The target is a hydrogenase expression/formation protein from Pseudomonadota, and the sequence used here may be a single domain of it.

Target sequence: AALAAAAHAAAAPELPASDTHPSGVMNAPAILTEVRDQVARWRAGAAPHVINLTLLPLSSEDGAFIDAVLGGGPVSVLSRGYGNCRIASTGVVHCWRIAYFNSQDTLILNTIEITDLPEIVQAAPEDIDDSHERLAQLIDWVEEA

The binding site runs along the target's strand from V75 to R80 and the loops at either end. It also includes nearby strand residues such as W96, Y100 and L109, and the stretch from D116 to P125, which contains a short helix.

The binder is a 76-residue miniprotein with this starting sequence: MPSVRLSFYELEVTFTDEDGEEHTFEPYVPANSTSPEVQEAAINLFRAAAAYANGEADDEALARAMREFLEALRRN

Predicted starting complex, target first:
């Protein structure tokens, strides 16, 4: 049952999205409008896009609304280490939610990424390129301190 | 933004199959699993999970990446 509800979600708060994004306008409807626009651009060949929510004054209600509209996708990854990182696919293909908490349980990264593979998973090049060179760099880091 | 590296001693991948059932892959990851081989296998697992979520890979490809990650853990 394709849903008239899905069509209604697209029609409900028909916000004038692109014209309402001068720098500094940040709330849940504007964020979701940017997601819709950037997903369309990604599918048309644009580069990956990141919407950084970390610095925005988002209420818990804004967060819940965003999550409810995007929905859950089929994959979720939790990585625990020096901090905890959750990477979750959403109901919008190529749209990902990333949250990272440092060791003091402080949220230091909160993003929506439009991409085929989130940036945090793509690790810095030096971590992948050469195990030998990475080991040498690690030794240098220890001595540098 | 790639200043945040995946540094982990615990990894959990949850995925939903074609029938809508959830499964969790939660291998035991020893402390100090910093081996380049384990890191590469984890990256490949994340790529397989992403491809699965994007509809570009089937569950066999994801399962293969999971097995390869376990093999990398066993060797390191």

Its first strand pairs with that target strand through backbone hydrogen bonds, while its first helix and N-terminal loop lie against the neighboring surface. All structures and binding effects described here come from computation, and none has been measured. Each design is compared with the parent, meaning the best design up to that point.

What happens with E56->D, in the loop after the binder's first helix? The predicted effect is neutral, and the parent stays. E56 only grazes the target's H94, and aspartate, with the same charge on a shorter side chain, makes no lasting contact. That light touch seems to contribute little.

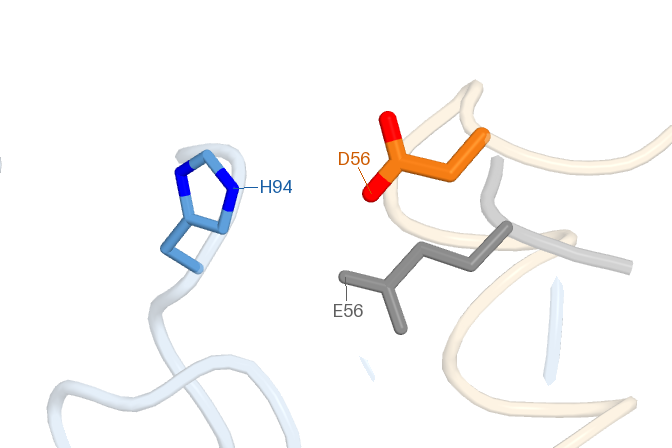
E56->D near the target's H94, with the old side chain in gray, the new one in orange and target residues in blue. Each close-up shows one of several predicted models, with close polar atoms joined by dashes; some don't hold up in repeat predictions, and the text doesn't count them.

How does R47->H, in the first helix, fare? It is predicted to bind far worse and is dropped. Both side chains rest against the target's L117, but with histidine the binder shifts, and its L6 comes to lie on the target's C85. Arginine's long, flexible chain may fit against leucine in a way that a short, rigid ring cannot, though the contacts alone do not account for so large a loss.

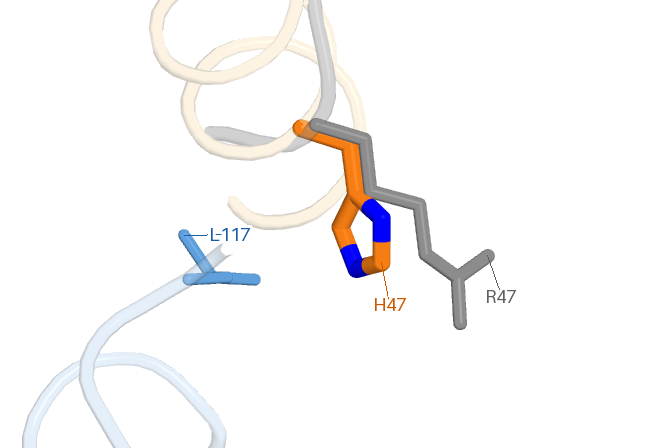
R47->H beside the target's L117.

What about E12->V together with T14->S, both in the first strand? The design scores level with the parent, which is kept. Binder positions 12 and 14 still form backbone hydrogen bonds with the target's L78 and S76, respectively. Because these bonds use main-chain atoms, they can survive a change of side chain.

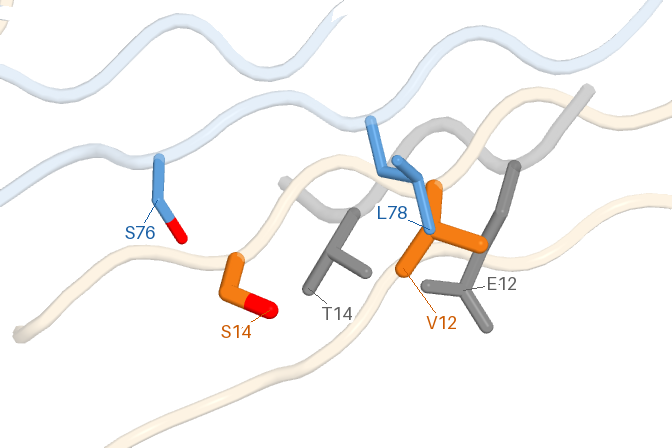
E12->V and T14->S across from the target's S76 and L78.

What comes of pairing Y9->F in the first strand with F46->L in the first helix? The pair is computed to be favorable, and this design becomes the parent. Without the tyrosine hydroxyl, F9 keeps its backbone bond to the target's R80 and its packing on G81, but no longer packs on R80. L46 covers the target's V77 and V121, as phenylalanine did. A smaller, more adaptable side chain may suit those valines, but neither change is tested alone, so the credit cannot be assigned.

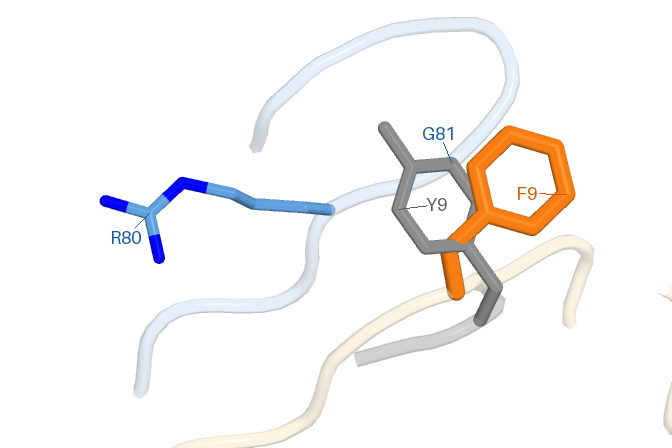
Y9->F with the target's R80 and G81.

How does the binder respond to F8->E, just before its first strand? The predicted effect is strongly negative, so F8 stays. The phenylalanine lightly touches the target's S79, R80 and G81. Glutamate brushes R80, G81 and Y82 instead, forms no salt bridge with the arginine, and leaves the binder in a shifted position. Such faint contacts explain little, but the ring may help shape the loop, and a charge could be costly in its place.

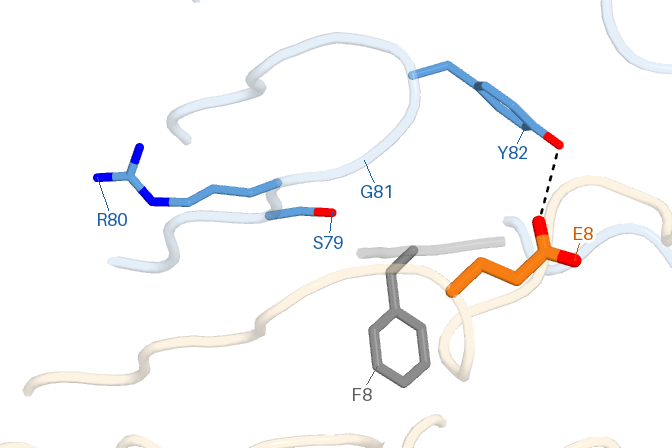
F8->E alongside the target's S79, R80, G81 and Y82.

What does L11->I do in the first strand? Predicted binding is essentially unchanged, and the leucine is retained. L11 packs against the target's S79, whereas isoleucine only skims L78. A hydrophobic side chain of the same size appears to serve here even without that particular contact.

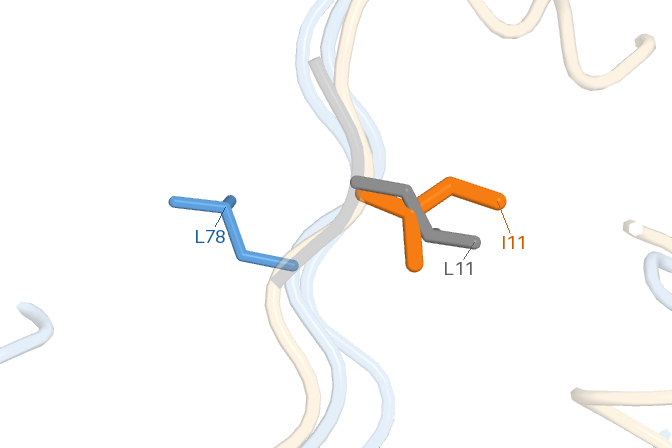
L11->I near the target's L78.

What follows from I43->F and Y52->I, both in the first helix? The design underperforms badly in silico and is discarded. In the parent, I43 just reaches the target's V121 and Y52 lies against V75. With both changes there is no reliable model of the complex, so new contacts cannot be read. Added bulk at 43 might crowd the interface, or losing the ring at 52 might uncover V75, and this design cannot separate the two.

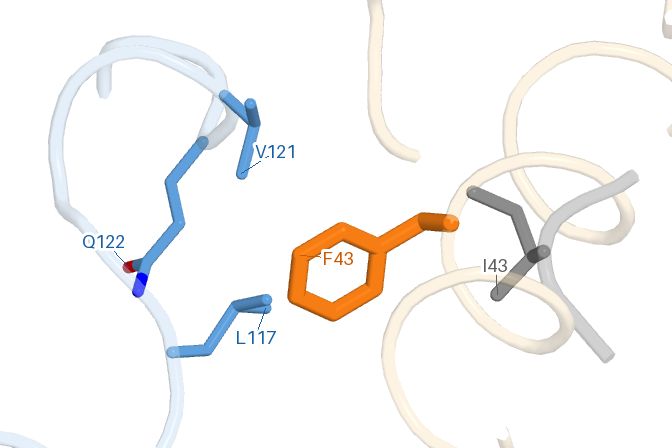
I43->F with the target's L117, V121 and Q122.

And L11->Q, back in the first strand? This scores far below the parent and is not kept. Glutamine packs on the target's V77 and hydrogen bonds to S79, but the binder moves. Its F8 gains packing on the target's R80, C85 and Y100, while in the helix L46 leaves the target's V77, Y52 leaves V75 and A53 leaves W96. Since isoleucine is tolerated, position 11 probably needs hydrophobic character to keep strand and helix seated together. The new contacts do not make up for the loss.

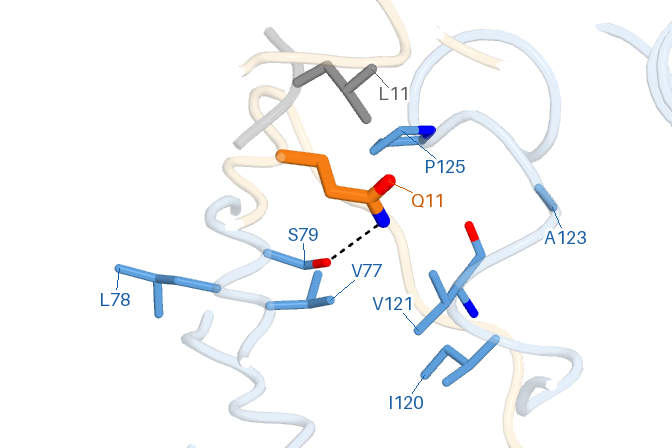
L11->Q with target residues including V77, L78 and S79.

Where does I43->L, on its own, leave the binder? It is computed to be neither favorable nor unfavorable, so the parent stands. Isoleucine grazes the target's V121, and leucine grazes V121 and A124. This lightly engaged helix position seems to accept either branching pattern at the same size.

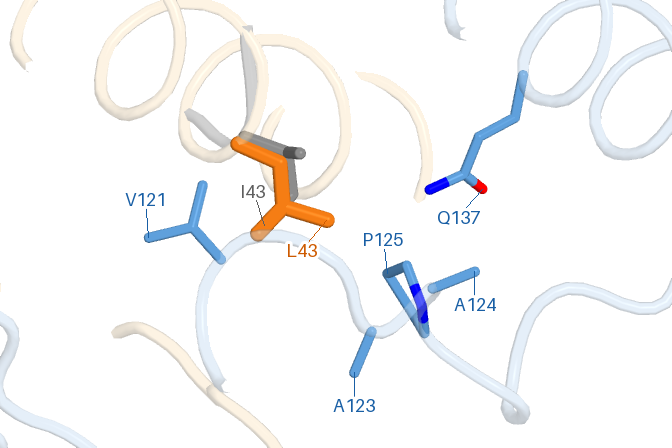
I43->L near the target's V121, A124 and P125.

What is the effect of L6->I in the N-terminal loop with N54->Q in the first helix? The combination is predicted to bind much worse and is set aside. In this parent, L6 has no consistent target contact, while N54 packs on the target's H94 and hydrogen bonds to the backbone of D116. The new design cannot be placed on the target with confidence. Glutamine's extra methylene could carry the amide past its partner, but the loop change may also be responsible.

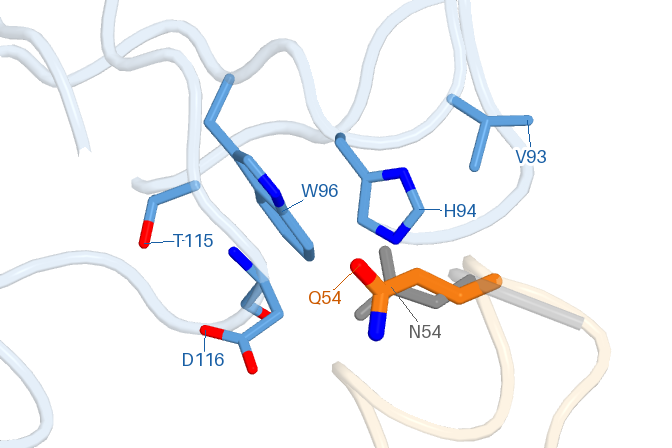
N54->Q with the target's H94, W96 and D116.

How do T16->I in the first strand and Q39->E in the first helix turn out? Together they outperform the parent in silico, and both are carried forward. I16 keeps the backbone bond and the packing that threonine had with the target's P74. Position 39 has no persistent target contact before or after, and elsewhere the binder's S7 gains packing on the target's G81. Isoleucine retains the branching that suits a strand and offers proline a more nonpolar partner. That is a plausible reason, although an indirect contribution from E39 cannot be excluded.

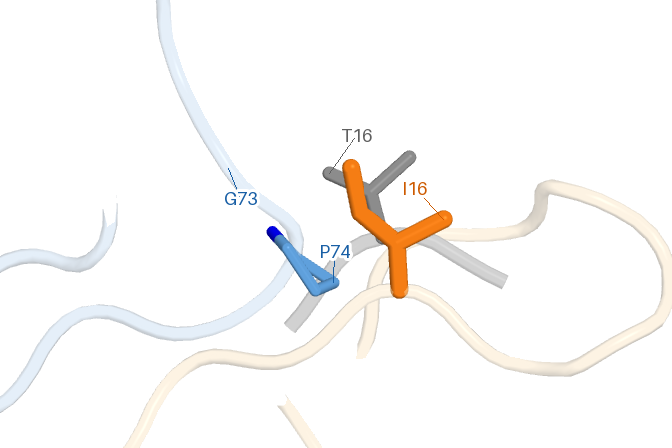
T16->I beside the target's G73 and P74.

What if the first strand takes E12->D and T14->W? The predicted effect is negative, and neither change is kept. The backbone bonds to the target's L78 and S76 remain, and tryptophan adds packing on S76. However, the binder shifts: its Y52 reaches the target's P74, its V4 comes off Y100 and I120, and its S7 loses a backbone hydrogen bond to S79. Valine and serine were tolerated at these positions, so tryptophan's bulk or aspartate's poor fit to strands may be the cause.

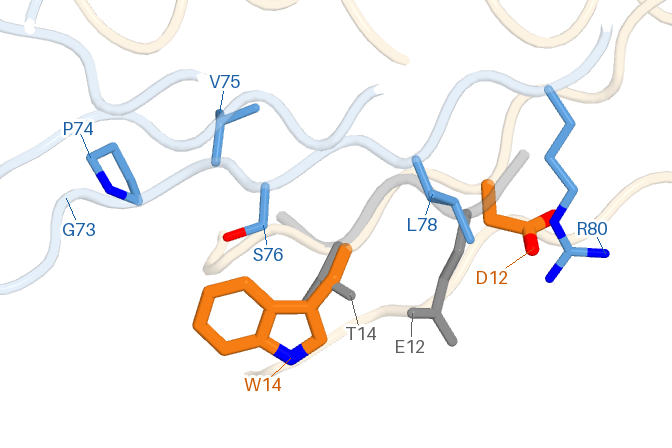
T14->W and E12->D along the target's strand, including S76, L78 and R80.

What does P2->R bring to the binder's N-terminus? It is computed to be unfavorable, so proline remains. P2 makes only a glancing contact with the target's I108, while arginine packs on H132 and the binder repositions. Its F9 gains packing on the target's R80, but L6 loses I120, and S7 loses both its bond to S79 and its packing on G81. Reaching a new patch appears to pull the loop away from more useful contacts.

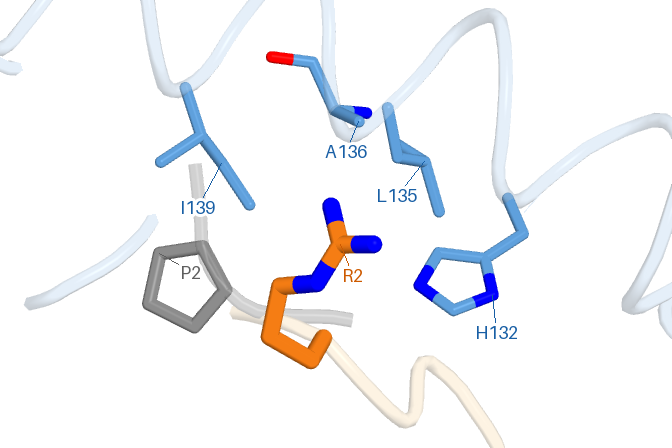
P2->R with the target's H132, L135, A136 and I139.

How does V4->L, in the same loop, compare? It is predicted to bind better and becomes the new parent. Valine packs on the target's Y100 and I120, and the longer leucine on Y100 and L109. The binder's R5 gains a backbone hydrogen bond to Y100, and its S7 bonds to the backbone of the target's Y82. There are apparent costs: the binder's L11 and I43 stop packing on the target's S79 and V121, respectively, and its E56 comes near the like-charged target residue D116. Leucine's extra reach into this hydrophobic patch seems to settle the loop well enough to outweigh them.

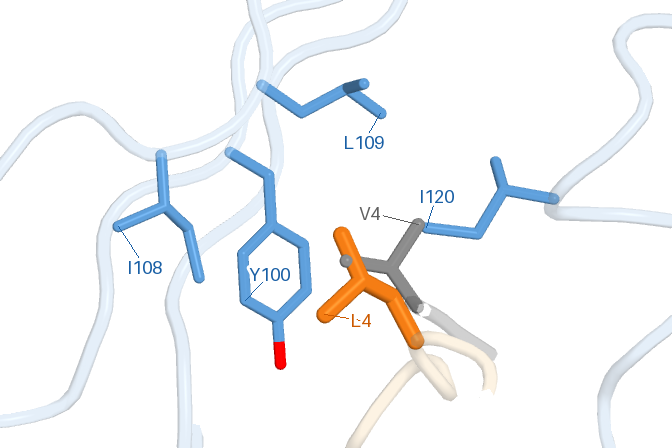
V4->L among the target's Y100, I108, L109 and I120.

What happens when N54->Y is made alone in the first helix? The design scores far below the parent and is rejected. Asparagine fits against the target's H94 while bonding to the backbone of D116, and with tyrosine no dependable bound arrangement emerges. This change isolates position 54 as sensitive. Along with the earlier design containing glutamine, it suggests a need for a short polar side chain.

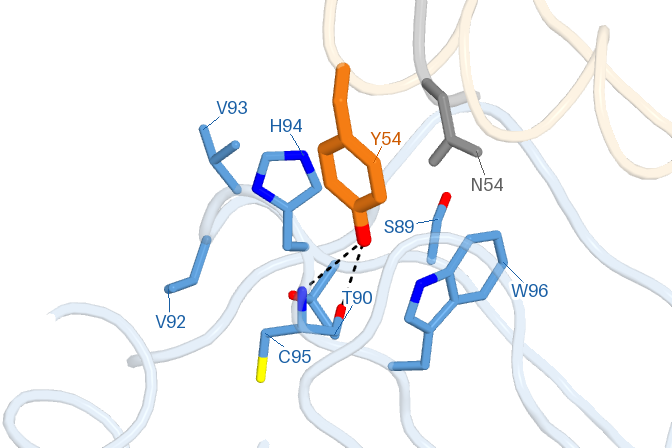
N54->Y with target residues including V93, H94 and W96.

What about S7->N in the N-terminal loop? It underperforms in silico, and serine is retained. S7 hydrogen bonds to the target's S79 and to the backbone of Y82, and packs on G81, whereas asparagine only packs on Y82. The neighbors loosen too, as the binder's R5, L6 and F8 lose contacts with the target's Y100, V121 and S79, respectively. Its F9 and L11 gain packing on the target's R80 and S79, evidently too little to compensate. Serine's small size probably lets the loop sit close enough to make its bonds.

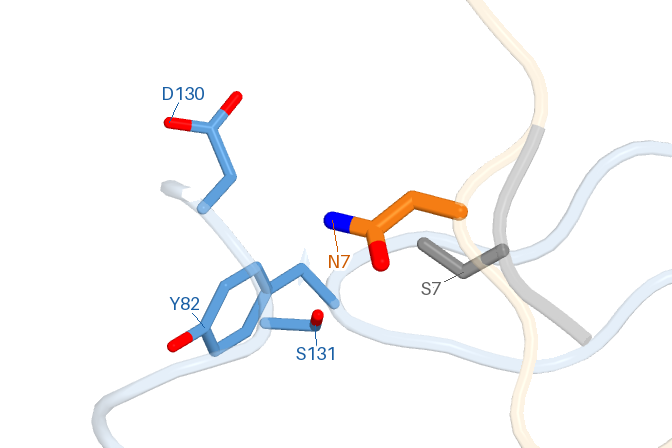
S7->N with the target's Y82, D130 and S131.

What results from combining L4->H in the loop with L11->A in the first strand? The pair is computed to be strongly unfavorable and is dropped. In the parent, L4 rests on the target's Y100 and L109, and L11 lightly touches V77, L78 and S79. The new design gives no trustworthy bound structure. Histidine brings polarity to a hydrophobic patch and alanine removes nonpolar bulk. Both fit the earlier trends at these positions, but their shares of the loss are unknown.

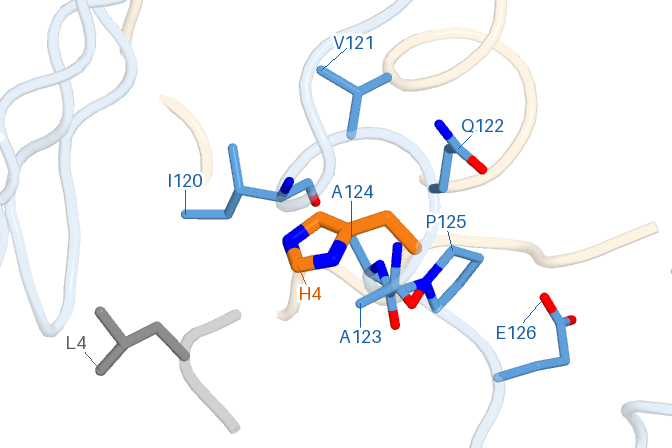
L4->H shown with the target's stretch from I120 to E126.

How does A50->S, in the first helix, work out? It is predicted to bind worse, so alanine stays. Both residues pack on the target's W96, and the only contact lost is a distant one, the backbone bond from the binder's R5 to the target's Y100. The local contacts therefore do not explain the result. A hydroxyl may be a poorer partner for the tryptophan ring, and serine also favors helices less than alanine does.

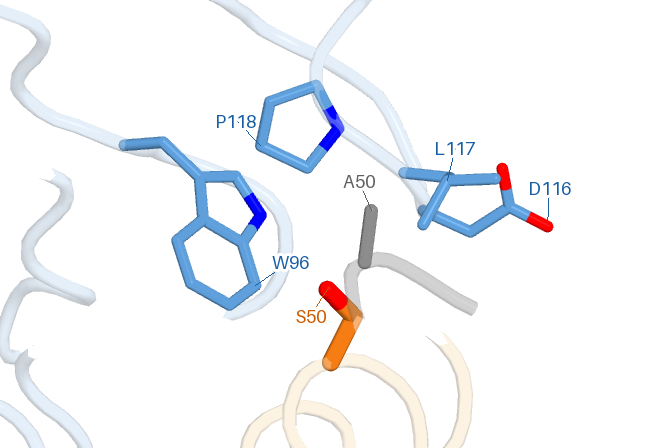
A50->S with the target's W96, D116, L117 and P118.

The best design overall is the one produced by V4->L, which also carries Y9->F, T16->I, Q39->E and F46->L. It is predicted to bind far better than the starting design, and its interface is modelled with confidence.

Final sequence: MPSLRLSFFELEVTFIDEDGEEHTFEPYVPANSTSPEVEEAAINLLRAAAAYANGEADDEALARAMREFLEALRRN

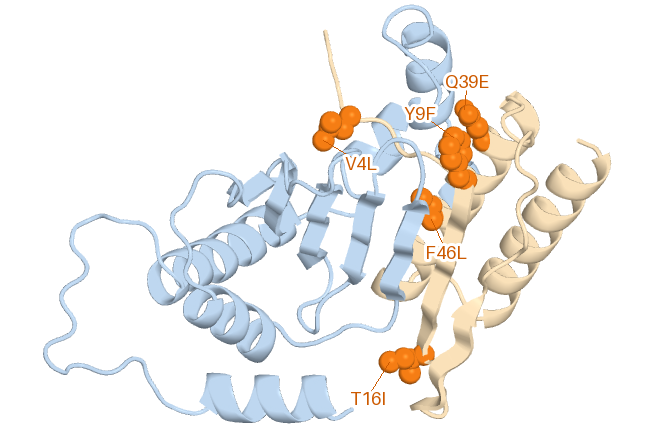
The final complex, with the target in pale blue, the binder in pale orange and the side chains that differ from the start as orange spheres.

For this target, the predictions favor a binder strand that pairs with the target backbone from P74 to R80, with the binder's E10 forming a salt bridge to R80. They favor a leucine-sized hydrophobic residue at binder position 11 over glutamine. F9 and I16 suit the ends of the strand, though each arrived with a second change. Positions 12 and 14 accept valine and serine together, but not aspartate and tryptophan.

In the binder's N-terminal loop, the predictions favor leucine at 4 against the target's Y100 and L109, a small hydrogen-bonding serine at 7, proline over arginine at 2, and phenylalanine over glutamate at 8. In the helix, the best design places L46 on the target's V77 and V121, R47 on L117, Y52 on V75, the small A50 and A53 on W96, and the short amide of N54 by H94 and D116. The predictions argue against histidine at 47, serine at 50 and a bulky residue at 54, and against gaining a new contact at the price of unseating the loop or helix.